# Editing a minibinder against a DivIVA domain-containing protein

The binder covered a surface formed by two helices and the loop between them, with aliphatic side chains along the helices, aromatic rings in the loop and polar groups scattered among them. This surface belonged to a DivIVA domain-containing protein from Eubacteriales. Nothing was measured: every structure and outcome here was computed.

Target sequence: MDRTKETLNRAAFRTRGRWYLAVEVDDFLDELAVSLEEDTRETEELGEKVRTLRQEKAQLERELKESKNQLERWKEQSTEERQRRVCQELEQERDQLIQDIKALRQFRENFRDAVAQDAERLIQQMEELTSPKLL

Starting binder, 73 residues: SNYKLELLAFMLKEMKEIRRKNPKVPPPSDKELQKKVIEAIKSGKSVKEVKALIKKFNDPQSILNVAKELANM

In silico complex, binder last:
Amino acid sequence: MDRTKETLNRAAFRTRGRWYLAVEVDDFLDELAVSLEEDTRETEELGEKVRTLRQEKAQLERELKESKNQLERWKEQSTEERQRRVCQELEQERDQLIQDIKALRQFRENFRDAVAQDAERLIQQMEELTSPKLL
Amino acid sequence: SNYKLELLAFMLKEMKEIRRKNPKVPPPSDKELQKKVIEAIKSGKSVKEVKALIKKFNDPQSILNVAKELANM
Repeated sequence: MDRTKETLNRAAFRTRGRWYLAVEVDDFLDELAVSLEEDTRETEELGEKVRTLRQEKAQLERELKESKNQLERWKEQSTEERQRRVCQELEQERDQLIQDIKALRQFRENFRDAVAQDAERLIQQMEELTSPKLL
Repeated sequence: SNYKLELLAFMLKEMKEIRRKNPKVPPPSDKELQKKVIEAIKSGKSVKEVKALIKKFNDPQSILNVAKELANM
């Protein structure tokens, strides 16, 4: 548009009587045609550039959406991994407590058995002291 | 932008046609029609409607005046 506007704004024709010189009018119309062709070409080039940029924008928007989806999947995966790790730690602690309980139960049983054996010996000793043979 | 370029190309065509038909005697300038064309452009009339108005000119100077005003909008 700039070339066409400048050409139009420069238009000044000499008159010959009540009309412009035909050569000047014809020369101006040819100049205007060149200016219009150049401005039309430039507008077409800008339109192509806009089309290309719109395509690039659309591609970048798709890539951004993919990146956001990948980040969301990564966050979900990382959360699942943390939960799994905590569960494993709790299972290990549970298993250790189970072993500790088993060990304490075994100690209790050994202690009970030891006390029961001592109690039997004492009862047997008391029976020997009151036996009719002692007499 | 395509609107202005299309109208300017049509105005060039019409100026050349009028110049071909009337090489020696200029017709009178029609300022009322110039205003009508400019008002139609400003009000957003279609290219077809504006072209119909432009065809009513009998002198290239009137078309040139409209072209100047359109180019400066």

In the starting model, binder helix 1 lay along the target helix running from A22 to T43 and also touched target M1. The binder's following loop met target W19, and its helix 4 faced target K5, L8, N9 and F28. Each variant was made from the baseline, the best design up to that point. Below, residues belong to the binder unless labelled as the target's.

## 1. A9Y, M15A, A67I

In terms of predicted binding, A9Y, M15A and A67I made the binder far inferior to the baseline. A9 had grazed target L36, M15 had rested on target L29, and A67 on target L8. The variant could not be placed reliably, so neither lost packing nor added bulk could be singled out as the cause.

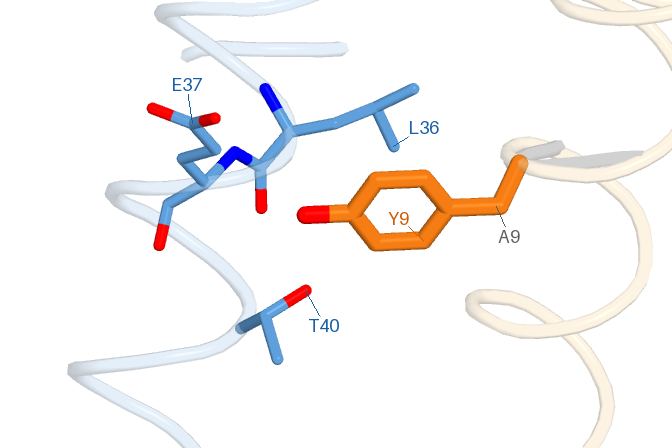
A9Y laid onto the earlier pose near target L36, E37 and T40, with the old side chain gray, the new one orange and target residues blue. Each close-up shows one of several predicted models, with close polar atoms joined by dashes; a bond that most other predictions lack is treated as absent in the text.

## 2. M73L

The M73L variant brought no predicted gain or loss and was set aside. Neither side chain made steady contact with the target from the binder's last position.

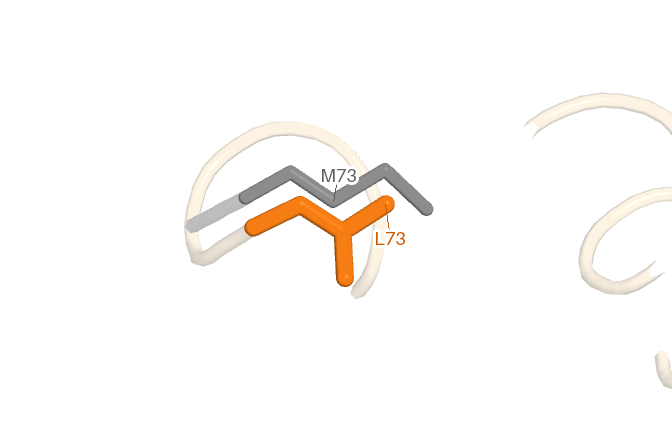
M73L, with no target residue close enough to draw.

## 3. A9R

Following A9R, the complex showed improved binding in the model, and the variant became the baseline. Where alanine had hardly reached target L36, arginine lay against it and hydrogen-bonded to target T40. K68 also gained contact with target N9. Arginine probably suited this spot because its aliphatic stem can cover a leucine while its tip reaches a hydroxyl.

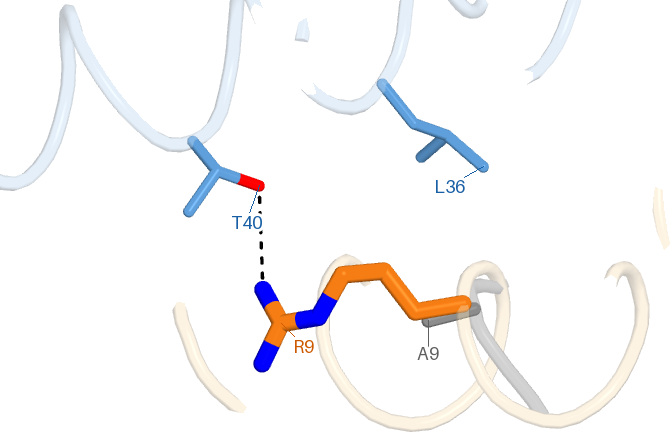
A9R beside target L36 and T40.

## 4. Q61M

After Q61M, the binder showed a computed gain in affinity, and the edit was carried forward. Glutamine in helix 4 had touched only target F13, whereas methionine also reached target Y20 and V25. A flexible, nonpolar side chain plausibly matched this hydrophobic patch better than an amide, which is costly to remove from water.

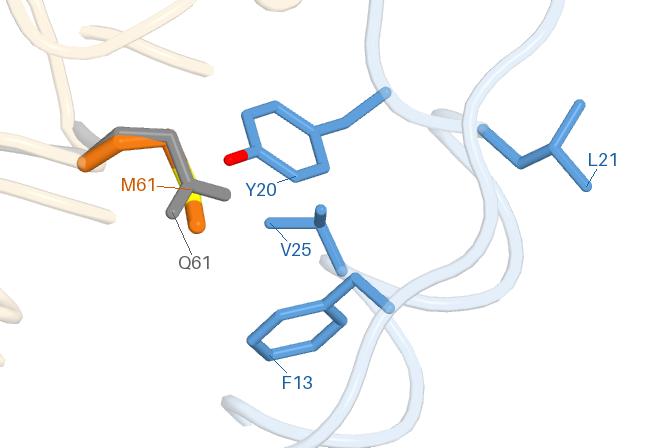
Q61M among target F13, Y20, L21 and V25.

## 5. R19G

The R19G variant was predicted to engage the target about as strongly as the baseline, and was not kept. Glycine gave up a salt bridge to target D26 and packing against target A22 and V25, while M61 also lost target V25. The contacts did not explain why this cost so little.

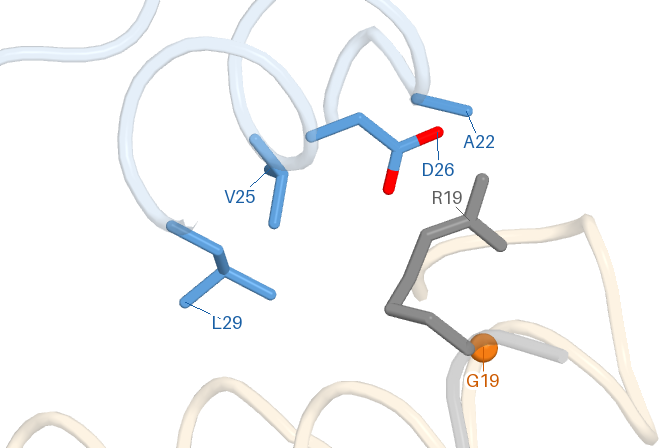
R19G near target A22, V25, D26 and L29.

## 6. N2L

For modelled binding, N2L left the binder on par with the baseline, which stayed. Leucine settled against target T43, which asparagine had only brushed. Extra packing at the very start of helix 1 was perhaps too peripheral to matter.

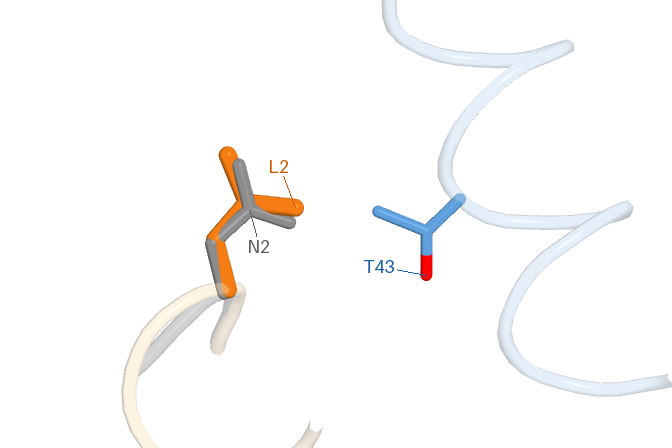
N2L beside target T43.

## 7. L8I, P23S, A71E

The variant with L8I, P23S and A71E was dropped, with worse predicted binding. I8 still met target M1 and L36, S23 lost proline's faint touch on target A22, and E71 reached target M1 and L8 as well as K5. Nearby contacts rearranged: L5 traded target T43 for L36, K4 lost target M1, and L12 lost target L36. Isoleucine's branch near the backbone may have disturbed helix 1, but no edit was tested alone.

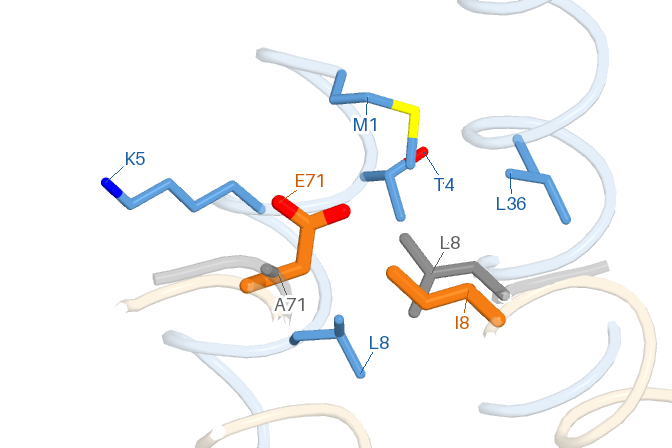
L8I and A71E with target M1, T4, K5, L8 and L36.

## 8. K16R

Following K16R, computed binding was essentially unchanged, and lysine stayed. Arginine preserved the salt bridge to target D30 but not the packing on target L29. L12 also lost target L32, and R19 lost target V25. Either positive side chain seemed adequate opposite the aspartate.

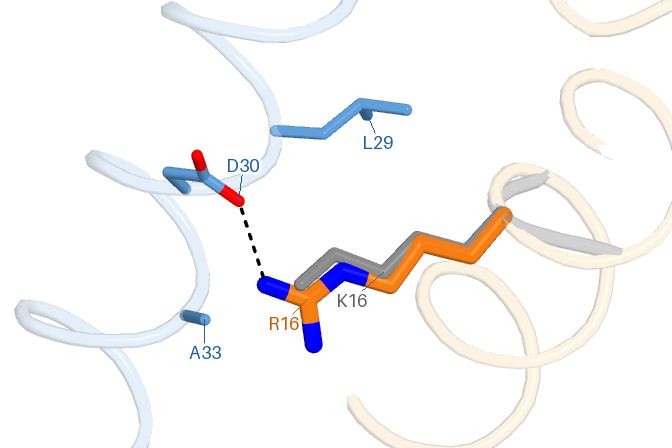
K16R near target L29, D30 and A33, with the old binder laid onto the new pose.

## 9. N72E

After N72E, expected affinity remained level, and the edit was left behind. Asparagine's hydrogen bond to target N9 gave way to glancing contact with target K5 and N9, while K68 picked up target L8. That bond at the end of helix 4 was apparently dispensable, or else compensated.

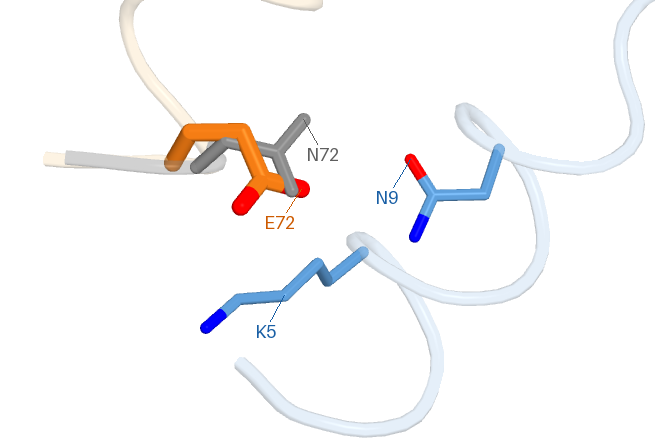
N72E beside target K5 and N9.

## 10. A67R

The A67R variant was predicted to engage the target far less strongly than the baseline, and was discarded. Alanine's methyl group had fitted against target L8, and with arginine no dependable complex emerged. This single edit suggested a snug, nonpolar site unable to accept a long, charged side chain.

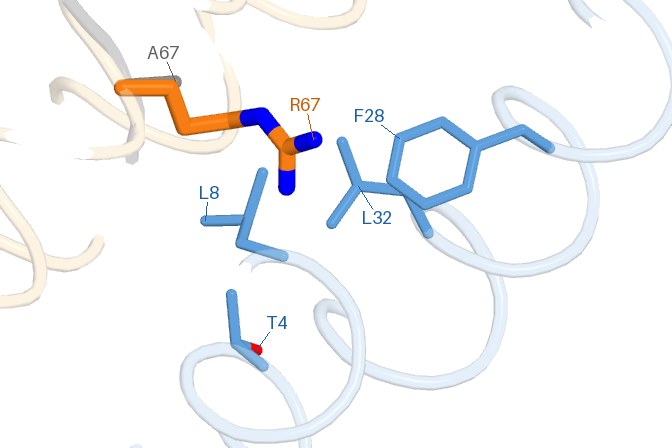
A67R laid onto the earlier pose among target T4, L8, F28 and L32.

## 11. V25I, A67M, N72K

Together, V25I, A67M and N72K made the binder inferior in predicted binding, so the baseline stood. In the binder's loop, I25 kept target A22 and V25 but lost both the packing and the backbone hydrogen bond with target Y20. M67 reached target L32 in addition to L8, and K72 lost the bond to target N9. R19 and M61 shed packing too. Loosening of the loop or crowding at position 67 could each have contributed.

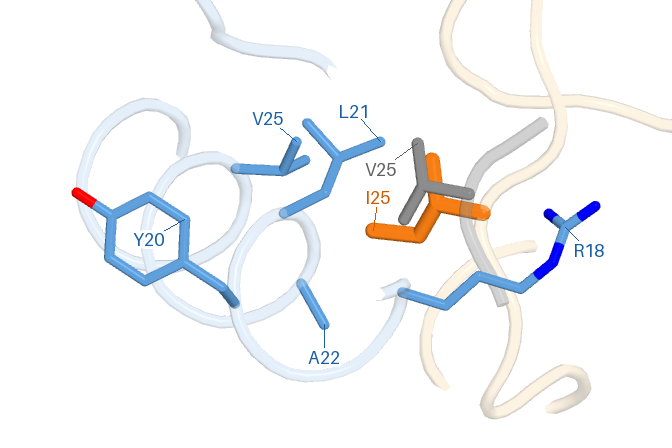
Binder edit V25I near target R18, Y20, L21, A22 and V25.

## 12. L5D, P26I, M61I

The variant with L5D, P26I and M61I was dropped, as its modelled binding was far worse. D5 kept target M1 but lost target D39 and T43, possibly through repulsion between the aspartates. Position 26 moved from target W19 to target A22 and V25, and I61 held only target F13. The binder shifted, separating L8 from target L36 and L12 from target L29. The damage could not be assigned to one edit.

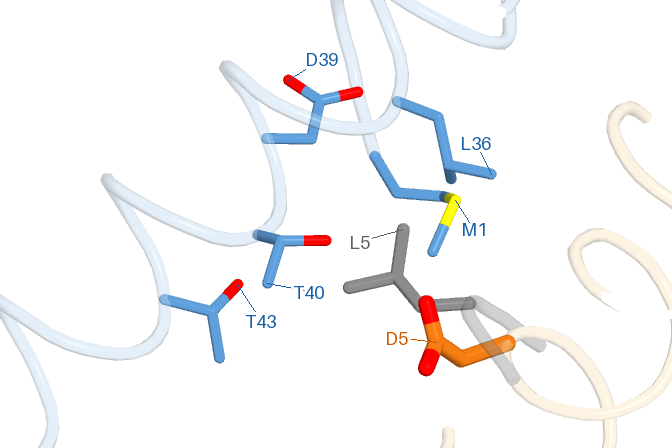
L5D near target M1, L36, D39, T40 and T43.

## 13. V25A, A67V, A71L

Following V25A, A67V and A71L, predicted binding was severely impaired, and none was kept. V25 had fastened the loop to target Y20, while A67 and A71 had sat against target L8 and K5. No trustworthy arrangement remained to inspect. Thinner loop packing and a bulkier helix 4 face were both plausible causes.

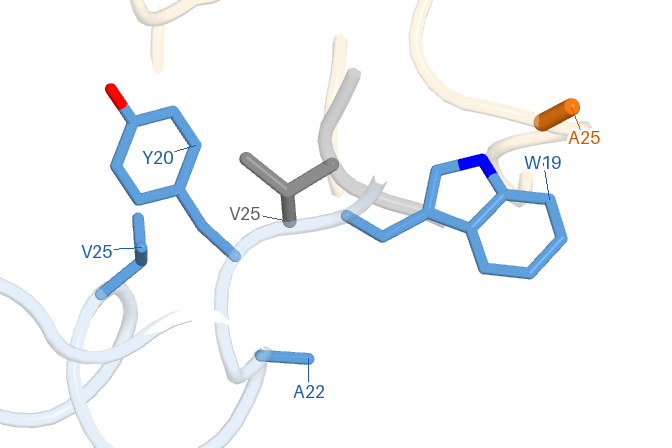
Binder edit V25A laid onto the earlier pose near target W19, Y20, A22 and V25.

## 14. R9W, P27M, L64I

After R9W, P27M and L64I, the binder gained in computed affinity, and all three entered the baseline. R9 had by then been touching only target L36, whereas tryptophan covered target L36 and E37 and hydrogen-bonded to target T40. Proline had skimmed target R18 and Y20, whereas M27 lay against target T15 and Y20. I64 retained leucine's partners, target F13 and F28.

The binder also shifted, bringing K68 onto target L8 while K4, R19 and M61 lost target M1, A22 and V25, respectively. The broad indole ring, with its hydrogen-bond donor, and methionine's longer reach may both have helped, but their effects were not separated.

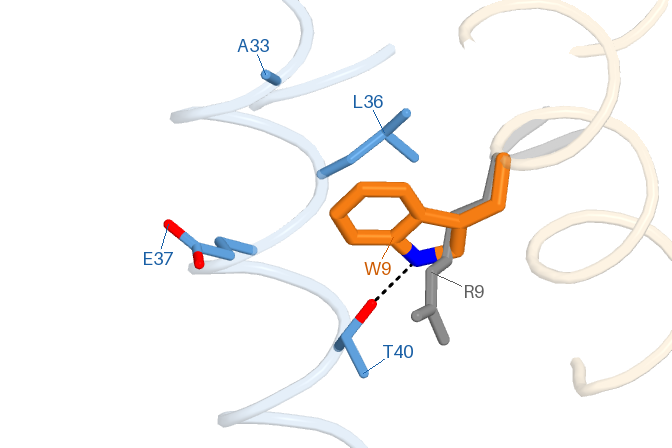
R9W beside target A33, L36, E37 and T40.

## 15. L5M, R19V, A67E

With L5M, R19V and A67E, the binder was predicted to engage the target far more weakly, and the baseline stayed. L5 had covered target M1 and T43, R19 had paired with target D26, and A67 had met target L8. The variant found no convincing placement. Given variants 5 and 10, the larger, charged residue at position 67 was the likeliest suspect, though unproven.

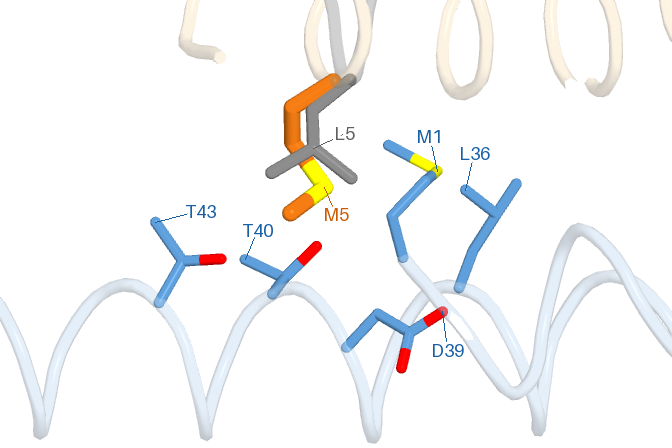
L5M laid onto the earlier pose near target M1, L36, D39, T40 and T43.

## 16. M61F, I64A, A71G

In modelled binding, M61F, I64A and A71G left the binder far inferior to the baseline, and were rejected. F61 abandoned target F13 and Y20 for target V25. A64 lost target F13 and scarcely reached target F28, G71 only grazed target K5, and the binder shifted. Together, the edits probably stripped helix 4 of much of its close hydrophobic fit.

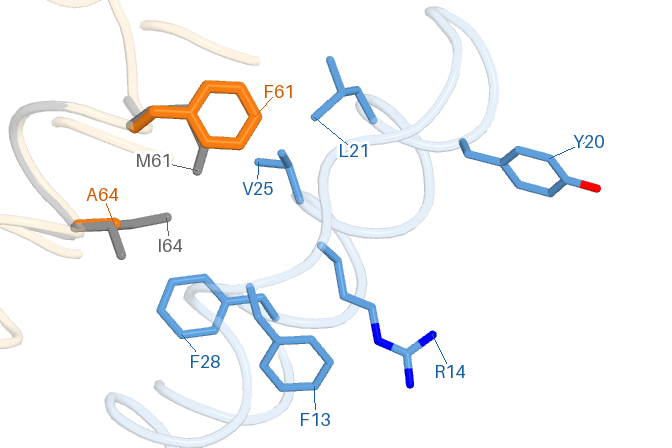
M61F and I64A among target F13, Y20, V25 and F28.

## 17. S43K, M61V, N72K

The variant with S43K, M61V and N72K offered neither gain nor loss in the prediction, and was passed over. Position 43, in helix 2, made no steady target contact either way. Valine preserved methionine's contacts with target F13 and Y20. K72 lost the hydrogen bond to target N9 and K68 lost its packing there, again suggesting that this target residue mattered little.

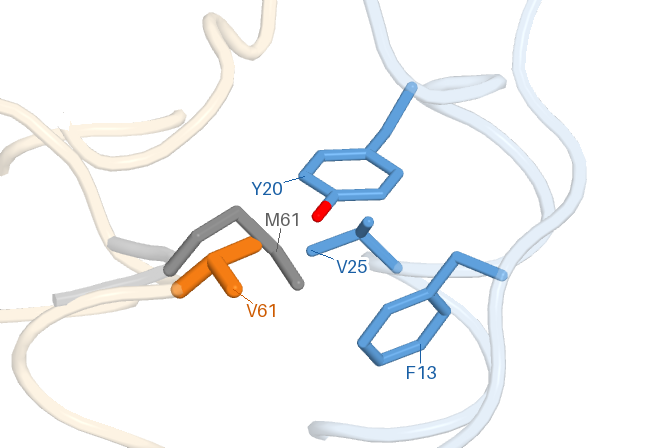
M61V beside target F13, Y20 and V25.

## 18. M61I

Following M61I, the complex showed about the same predicted binding, and methionine stayed. Isoleucine likewise rested on target F13 and Y20, so these rings seemed to accept several aliphatic shapes. This made M61I a less likely culprit in variant 12, although the baseline had since changed.

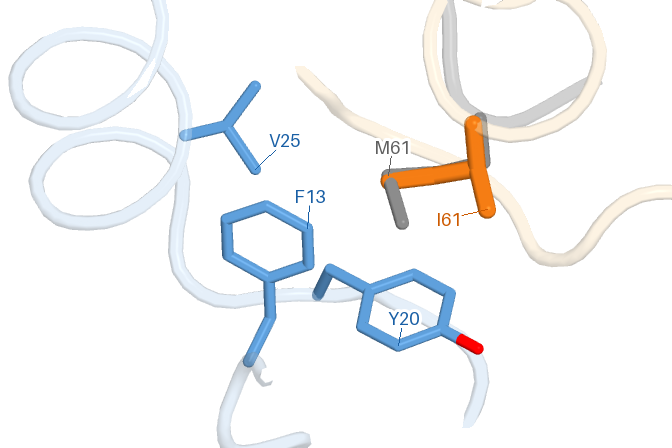
M61I beside target F13, Y20 and V25.

## 19. L5E

After L5E, expected affinity was comparable to the baseline's, and leucine was retained. Glutamate kept target M1 and exchanged target T43 for packing and a hydrogen bond with target T40. The new polar contact may have offset the lost nonpolar one. The shorter aspartate in variant 12 had made no such bond.

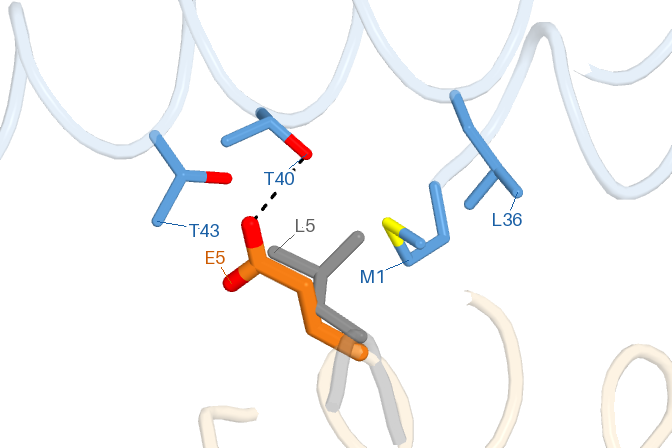
L5E near target M1, L36, T40 and T43.

## The final design

The best design was variant 14, whose predicted binding was far better than that of the starting binder. It carried A9W (by way of A9R), P27M, Q61M and L64I.

Final binder: SNYKLELLWFMLKEMKEIRRKNPKVPMPSDKELQKKVIEAIKSGKSVKEVKALIKKFNDPMSIINVAKELANM

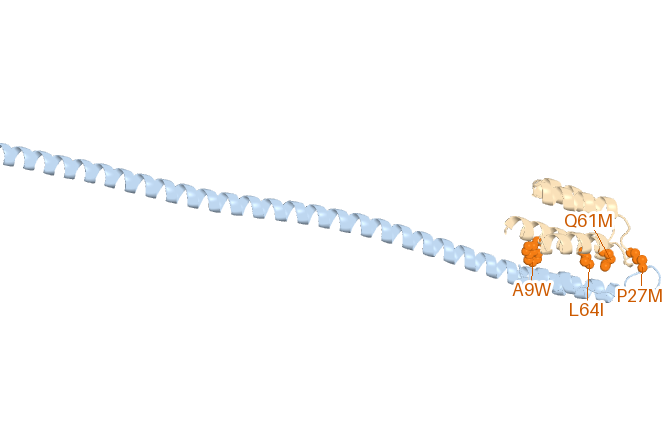
The whole final complex, with the target pale blue, the binder pale orange and side chains that differ from the start as orange spheres.

## What this target wanted

The predictions favored a nonpolar face on helix 1, where L8, L12 and M15 together covered target L29, L32, A33 and L36. At position 9, they favored a large side chain able to cover target L36 and donate a hydrogen bond to target T40. In the favored loop, V25 paired its backbone with target Y20, P26 met target W19, and M27 reached target T15 and Y20.

On helix 4, the predictions favored aliphatic side chains against the target's aromatic rings: methionine, isoleucine or valine at position 61, and leucine or isoleucine at 64. The polar contacts at positions 19 and 72 appeared expendable, and edits at 2 and 73 added nothing.

The clearest thing to avoid was enlarging A67 opposite target L8. Every variant that did so had weaker predicted binding, although only arginine was tested alone. Combinations that altered V25 or P26, or trimmed positions 64 and 71, were also disfavored.